# Exploring a minibinder interface on Clostridium GreAB

The target was the transcription elongation factor GreAB from Clostridium, and the sequence used may represent one domain of it. Its site was an exposed strand edge, with a partly aromatic patch on one side and polar loops and a charged helix on the other.

Target sequence: MIGCHNIKFKKYDDKNLSIGIIGEISKVRKDNITFNKIGFEDLEEENILKKYDAVFITKDNLSEASRGKYAHIYKECRVPFFFIENTKGHVPFIYDDISYEDADQAGNPPSYATGIYINDNKLLSIEYGLYNDIENEKNIEDVYSRIFKTILENKV

Starting minibinder, 63 residues: MIEAALRGFPGVDPEEFAALTTPRDRDRLIERALARVPRPEDRRWEILFEIGDDGTILVFLLD

Co-folded model of the target and the binder:
């Protein structure tokens, strides 16, 4: 049964974050977040990436993002990277010899988003699943809030 | 933080894993195995990976 759930998710309501985004900005609720549209050419510019608390790359850009020439940028991880509506986990982004199309699905049903970041000198990948694996506005908003919390907690 | 490793890397044959020569292929095997792990209902979930030079070192199923 697709029921009416009154589950209350903790929404992000902490300090302002500045996000560079390649692709379309989601319409879901995002208080205290400033999105700045950027392009793939900006990924090669360290001084540009350092302006942001994180970079998002969205669904329609994942095939391009998975090209091997970008893998070193994600692994060096000057800022955290988040791949939105990514069903393939970290593999097609951190390895330079497999495309998004050829990578395996991450989970069944798949995760909704993947983050790549460094914490305590360790390269980390985090996959975010939707509540009950149901894609709706409320559950997507929850994933975004969890992403923003990860970004905040990774800041020193 | 070895909880996933202690619960048995789900569905990963140690001989198959050891036979793979690239970090990419090892991580692909891990992702395919994770696709078969049942996830709890009525919850959100996250999977956290620690990535090393030879692929994934640790996997945690969170929440």
């Amino acid at each position: 049964m697709i029921g009416c759930h009154n589950i209350k998710f903790k929404k992000y309501d902490d300090k302002n974050l500045s996000i560079g985004i390649i692709g379309e900005i989601s319409k879901v609720r995002k208080d205290n977040i400033t999105f700045n549209k950027i392009g793939f050419e900006d990924l090669e510019e360290e001084n540009i990436l350092k302006k942001y608390d994180a970079v998002f790359i969205t669904k329609d850009n994942l095939s391009e993002a998975s090209r091997g020439k970008y893998a070193h940028i994600y692994k060096e991880c000057r800022v955290p990277f988040f791949f939105i509506e990514n069903t393939k986990g970290h593999v097609p982004f951190i390895y330079d010899d497999i495309s998004y199309e050829d990578a395996d699905q991450a989970g069944n049903p798949p995760s909704y988003a993947t983050g790549i970041y460094i914490n305590d000198n360790k390269l980390l990948s985090i996959e975010y699943g939707l509540y009950n694996d149901i894609e709706n506005e409320k559950n997507i908003e929850d994933v975004y809030s969890r992403i923003f919390k990860t970004i905040l907690e990774n800041k020193v | 933080m070895i909880e996933a490793a202690l619960r048995g890397f789900p569905g990963v044959d140690p001989e198959e894993f050891a036979a793979l020569t690239t970090p990419r292929d090892r991580d692909r095997l891990i992702e395919r195995a994770l696709a078969r792990v049942p996830r709890p209902e009525d919850r959100r979930w996250e999977i956290l990976f620690e990535i090393g030079d030879d692929g994934t070192i640790l996997v945690f199923l969170l929440d």

The binder's first strand paired with the target's backbone from Leu123 to Gly129. The loop before that strand lay by target Tyr131 and Asn132, and the binder's second helix rested near target His90 and Tyr95. All structures and binding effects here were computed, not measured.

## The paired strand and its flanks

Changing arginine 28 to glutamate, aspartate 42 to asparagine, arginine 43 to lysine and phenylalanine 49 to tyrosine in the binder likely disfavored complex formation, as modelled. Binder position 28 lost its salt bridge to target Asp104, and the new Tyr49 hydrogen bonded to target His90 but no longer lay against Glu127. Reversing a charge near an acidic surface was a plausible cost, though no change was isolated. The starting design was kept.

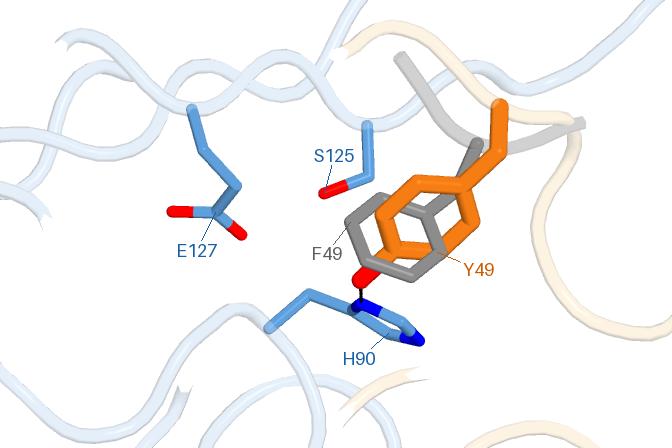
Binder phenylalanine 49 to tyrosine, with the old side chain gray, the new one orange, and target His90, Ser125 and Glu127 blue. In every panel, a dashed line is a polar contact in that particular model; some don't hold up in repeat predictions, and the text doesn't count them.

Consider tryptophan 45 to arginine with phenylalanine 49 to leucine, which tended to worsen predicted binding. Both binder positions kept their strand pairing but lost their side-chain contacts: Trp45 had touched target Ser111 and Asp133, while Phe49 had covered target His90, Ser125 and Glu127. Either loss could have contributed, and the mutant was dropped.

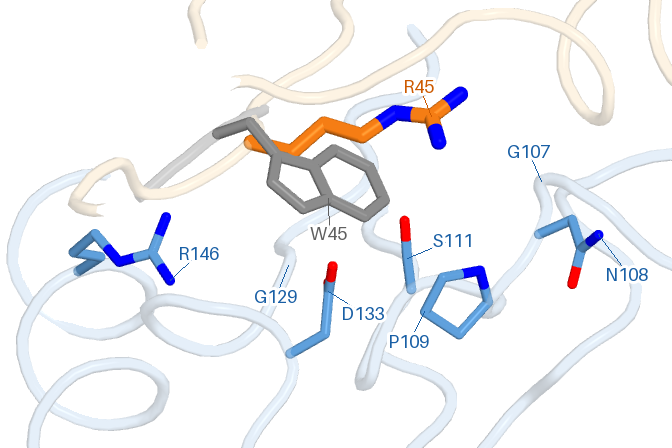
Binder tryptophan 45 to arginine, near target Ser111, Gly129 and Asp133.

Owing to aspartate 27 to leucine, glutamate 31 to alanine, arginine 39 to isoleucine and tryptophan 45 to tyrosine, the modelled complex weakened greatly. Binder Leu27 could not make the aspartate's hydrogen bonds to target His90 and Tyr95, and binder Pro23 lost contact with that tyrosine. New bonds from binder Ile39 and Tyr45 to the target backbone between Asn108 and Ser111 apparently did not compensate.

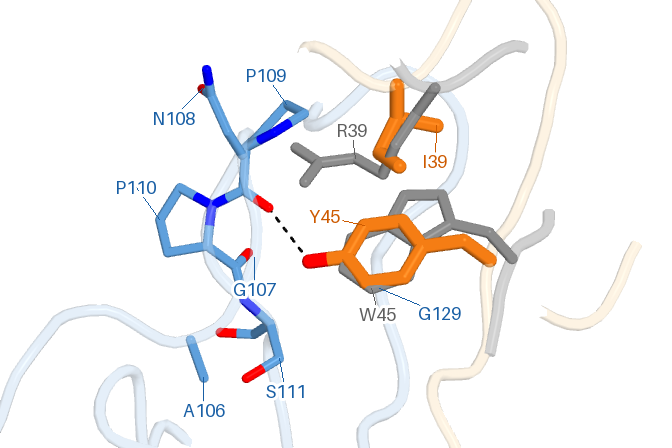
Binder tryptophan 45 to tyrosine and arginine 39 to isoleucine, beside target Asn108, Pro109, Ser111 and Gly129.

Applied to the starting binder, leucine 20 to alanine and glutamate 46 to glutamine were predicted to be detrimental to binding. Binder Gln46 still sat against target Ile126 and Tyr128, but the salt bridge to target Arg146 became a hydrogen bond. This suggested that the negative charge mattered. Binder position 20 had no persistent contact with the target, although shortening it might have affected the fold.

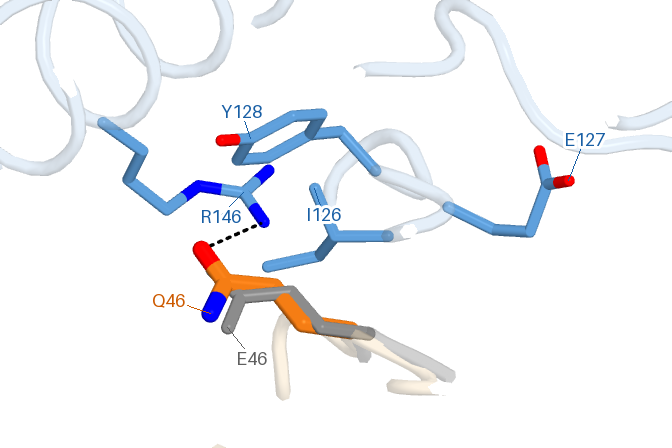
Binder glutamate 46 to glutamine, with target Ile126, Tyr128 and Arg146.

Arginine 24 to glutamate, aspartate 27 to glycine, glutamate 31 to glycine and arginine 44 to isoleucine likely disfavored complex formation, by a large computed margin. Binder Glu24 faced target Asp97 with a like charge where there had been a salt bridge. Binder Ile44 still touched target Tyr131 and Arg146 but lost Phe9 and Asp142. The glycines, which have little helical preference, may also have loosened the binder's helix.

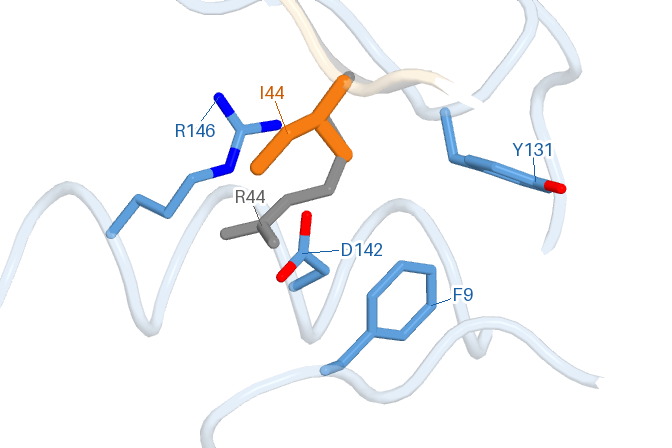
Binder arginine 44 to isoleucine, among target Phe9, Tyr131, Asp142 and Arg146.

The next mutant carried tryptophan 45 to leucine and glutamate 50 to tryptophan, which tended to leave predicted binding about the same. Binder Leu45 kept only its backbone bond to target Gly129, while binder Trp50 lay on target Lys122 and Leu124 as the glutamate had. The ring at position 45 therefore seemed dispensable, unless the new one offset its loss. The starting sequence remained the best design so far.

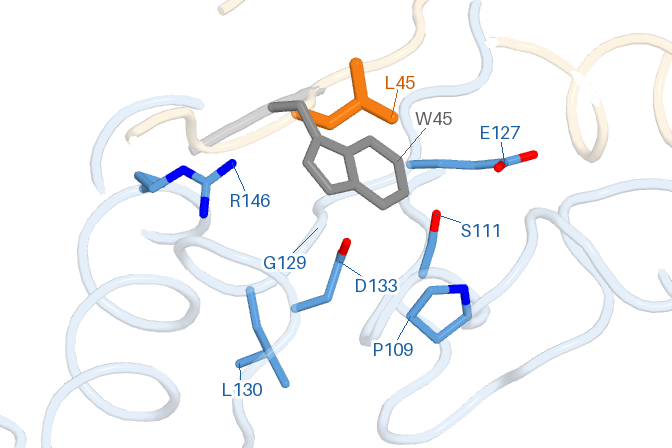
Binder tryptophan 45 to leucine, near target Ser111, Gly129, Asp133 and Arg146.

## Helix and strand around target His90

Owing to aspartate 27 to phenylalanine, tryptophan 45 to arginine, glutamate 46 to aspartate and isoleucine 51 to leucine, the predicted complex strengthened. Binder Phe27 traded hydrogen bonds for packing against target His90 and Val91. Binder Asp46 kept the salt bridge to target Arg146 and added a hydrogen bond to the backbone of target Gly129. Binder Arg24 also shifted from target Asp97 toward Asp102 and Asp104.

Binder Arg45 and Leu51 preserved the strand pairing with less side-chain contact, so positions 27 and 46 seemed the likelier sources of the gain, though neither was tested alone. All four changes were carried forward as the best design so far.

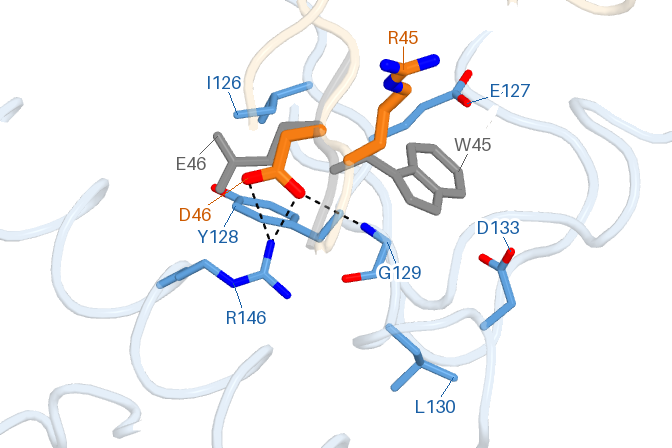
Binder tryptophan 45 to arginine and glutamate 46 to aspartate, with target Ile126, Tyr128, Gly129 and Arg146.

Applied to this new binder, proline 23 to tyrosine and phenylalanine 49 to glutamine were predicted to be severely detrimental to binding. The mutant could not be placed reliably on the target, so its contacts were unknown. Previously, binder Pro23 had touched target Tyr95, and binder Phe49 had spanned target His90 and the paired strand. Losing that aromatic cover was one possible cause.

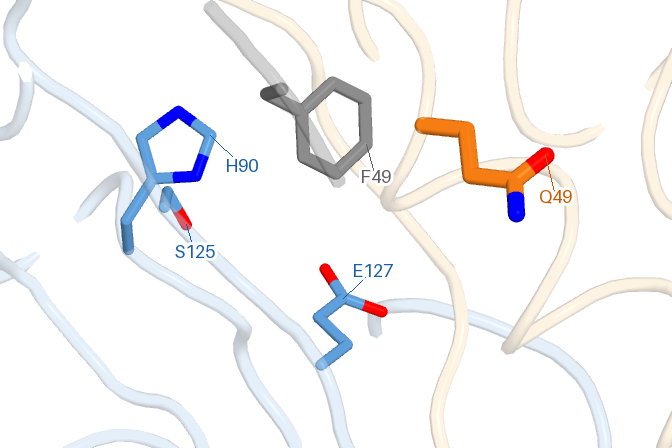
Binder phenylalanine 49 to glutamine, overlaid on the earlier design's pose beside target His90, Ser125 and Glu127.

## The binder loop and adjoining strand

Aspartate 42 to leucine and arginine 44 to glycine likely disfavored formation of the modelled complex. Binder Asp42 had hydrogen bonded to target His5, Tyr131 and Asn132, whereas leucine found no lasting partner. Binder Gly44 gave up the salt bridge to target Asp142. Neighbouring backbone bonds to target Asn132 and Gly129 also disappeared, suggesting that the loop had come loose.

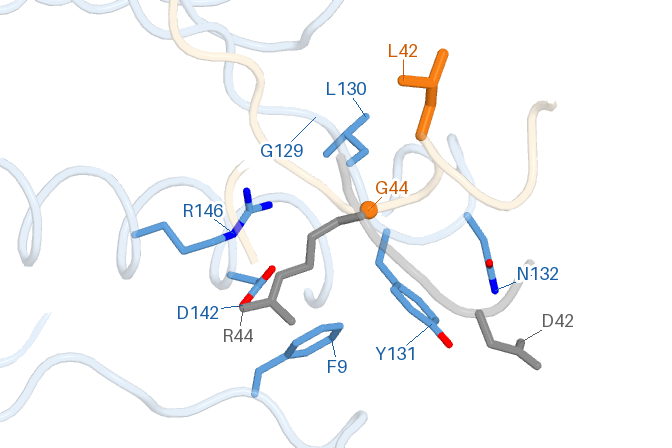
Binder arginine 44 to glycine and aspartate 42 to leucine, near target Tyr131, Asn132 and Asp142.

Consider next arginine 43 to threonine, arginine 44 to proline, aspartate 46 to glutamate and phenylalanine 49 to alanine, which sharply worsened computed binding. The binder loop lost its bonds from position 43 to target Asn132 and from position 44 to target Asp142. Binder Glu46 kept its salt bridge but not the bond to target Gly129, and binder Ala49 was too short to reach target His90. The damage was probably shared.

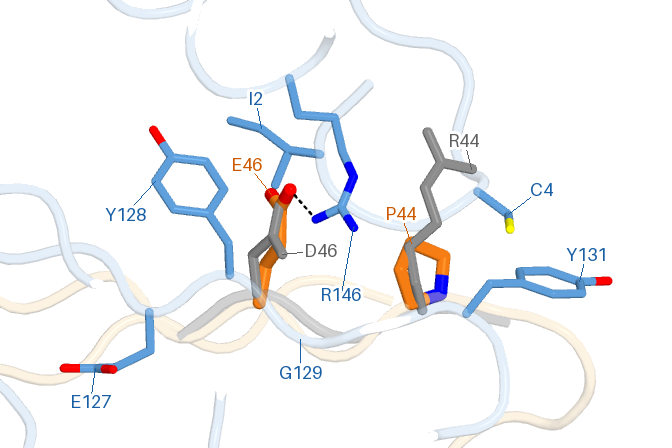
Binder arginine 44 to proline and aspartate 46 to glutamate, with target Tyr128, Gly129, Tyr131 and Arg146.

Owing to phenylalanine 27 to leucine, aspartate 46 to tyrosine, leucine 48 to tyrosine and phenylalanine 49 to lysine, the complex was expected to weaken greatly. No trustworthy arrangement of the chains emerged, so new contacts could not explain the result. The changes removed the rings that had met target His90 and the acid paired with target Arg146, and enlarged the side chain over target Leu124 and Ile126.

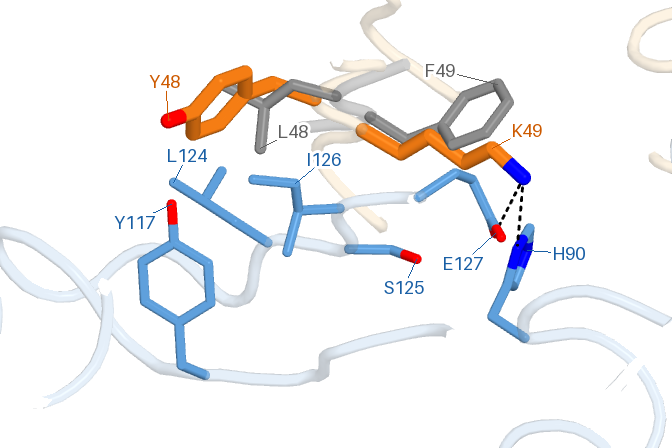
Binder phenylalanine 49 to lysine and leucine 48 to tyrosine, with target His90, Leu124, Ser125 and Ile126.

## The rim of the interface

Applied to the best design so far, proline 23 to phenylalanine and glutamate 50 to aspartate were predicted to be strongly detrimental to binding. Binder Phe23 still touched target Tyr95. The shorter binder Asp50 lost the salt bridge that glutamate made to target Lys122 in this design, and binder Arg24 lost its bridge to target Asp104. These differences did not fully explain so large a drop.

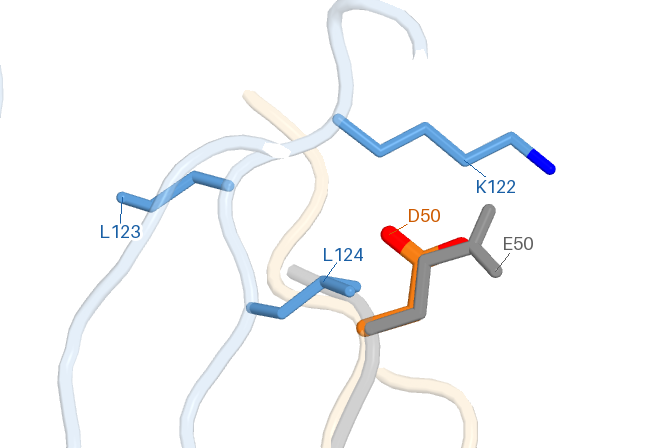
Binder glutamate 50 to aspartate, beside target Lys122, Leu123 and Leu124.

Arginine 28 to valine with aspartate 42 to tyrosine likely disfavored complex formation, and the predicted effect was large. Binder Val28 only grazed target Asp104, and binder Arg24 lost its bonds to target Asp102 and Asp104. Binder Tyr42 reached the backbone of target Ile2 but gave up His5 and Tyr131. Leaving the target's acidic patch without its partners may have been costly.

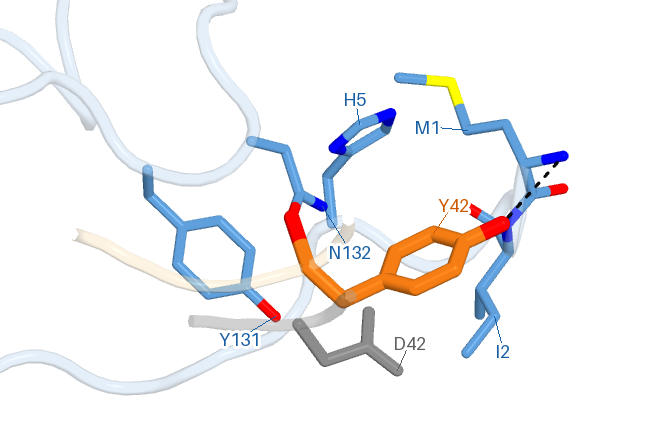
Binder aspartate 42 to tyrosine, among target Ile2, His5, Tyr131 and Asn132.

Another mutant combined arginine 44 to glutamine and leucine 51 to isoleucine, which tended to leave modelled binding about where it was. Binder Gln44 touched only target Arg146, while binder Ile51 regained contact with target Ile94. The arginine's salt bridge to target Asp142 thus seemed nonessential, perhaps because it came with repulsion from target Arg146. Neither change was adopted.

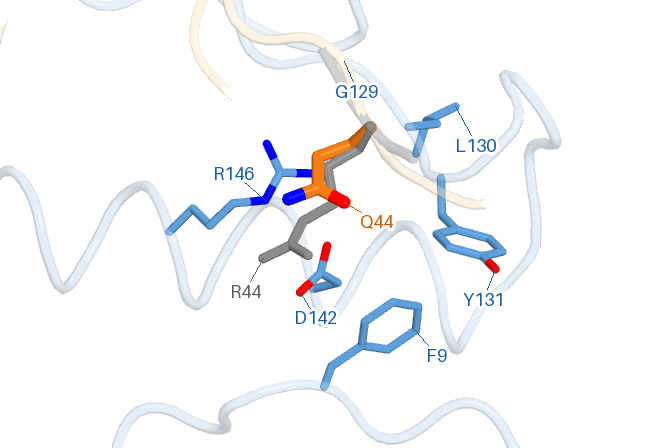
Binder arginine 44 to glutamine, near target Phe9, Tyr131, Asp142 and Arg146.

Owing to glutamate 31 to phenylalanine and leucine 51 to lysine, the computed complex weakened severely. Binder Phe31 removed a like charge near target Glu127 but lost a hydrogen bond to the backbone of target Gly107. Binder Lys51 lost both the packing against target His90 and the backbone pairing with target Leu123. A charge in this largely nonpolar spot may have frayed the strand's end.

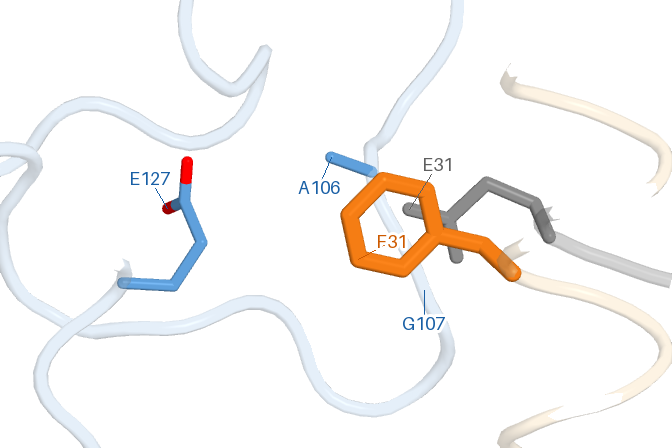
Binder glutamate 31 to phenylalanine, with target Ala106, Gly107 and Glu127.

Applied to the best design so far, glutamate 41 to proline and arginine 44 to serine were predicted to be beneficial for binding. Binder Ser44 hydrogen bonded to both target Asp142 and Arg146. A hydroxyl can donate and accept, which plausibly suited this pair of opposite charges without arginine's repulsion. Binder Pro41, like the glutamate, only brushed target Asn132, but it may have stiffened the loop. Their contributions were not separated, and both changes were kept.

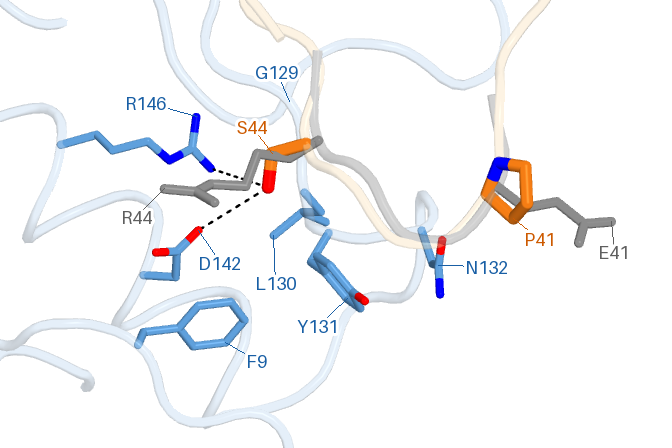
Binder arginine 44 to serine and glutamate 41 to proline, beside target Asn132, Asp142 and Arg146.

## The whole interface

The best design overall differed from the start by binder Phe27, Pro41, Ser44, Arg45, Asp46 and Leu51. It was predicted to bind better, and its interface was modelled with confidence.

Final sequence: MIEAALRGFPGVDPEEFAALTTPRDRFRLIERALARVPRPPDRSRDILFELGDDGTILVFLLD

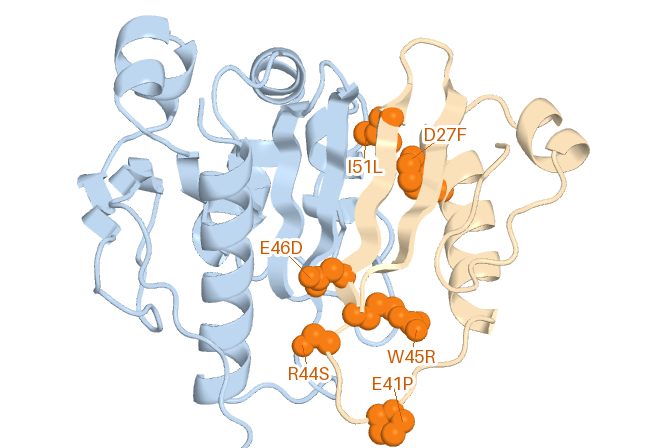
The final complex, with the target pale blue, the binder pale orange and side chains that differ from the start as orange spheres.

Every mutant carried several changes, so preferences at single positions remained inferences. The predictions favored a binder strand paired along target Leu123 to Gly129, with an acid at position 46 facing target Arg146, leucine retained at 48, phenylalanine at 49, and leucine or isoleucine at 51. Position 45 appeared to matter mainly through its backbone.

In the binder loop, they favored aspartate at 42 and a polar residue at 44, with serine alongside Pro41 faring best. On the binder helix, they favored Phe27 against target His90 and Val91, and arginines at 24 and 28 facing the target's acidic patch.

The predictions argued against replacing binder Phe49, neutralizing position 46, placing lysine at 51, making 42 or 44 nonpolar, or removing the arginines at 24 and 28. Mutants that replaced binder Pro23 or Glu31 also fared poorly, even though the latter sat near a like charge on the target.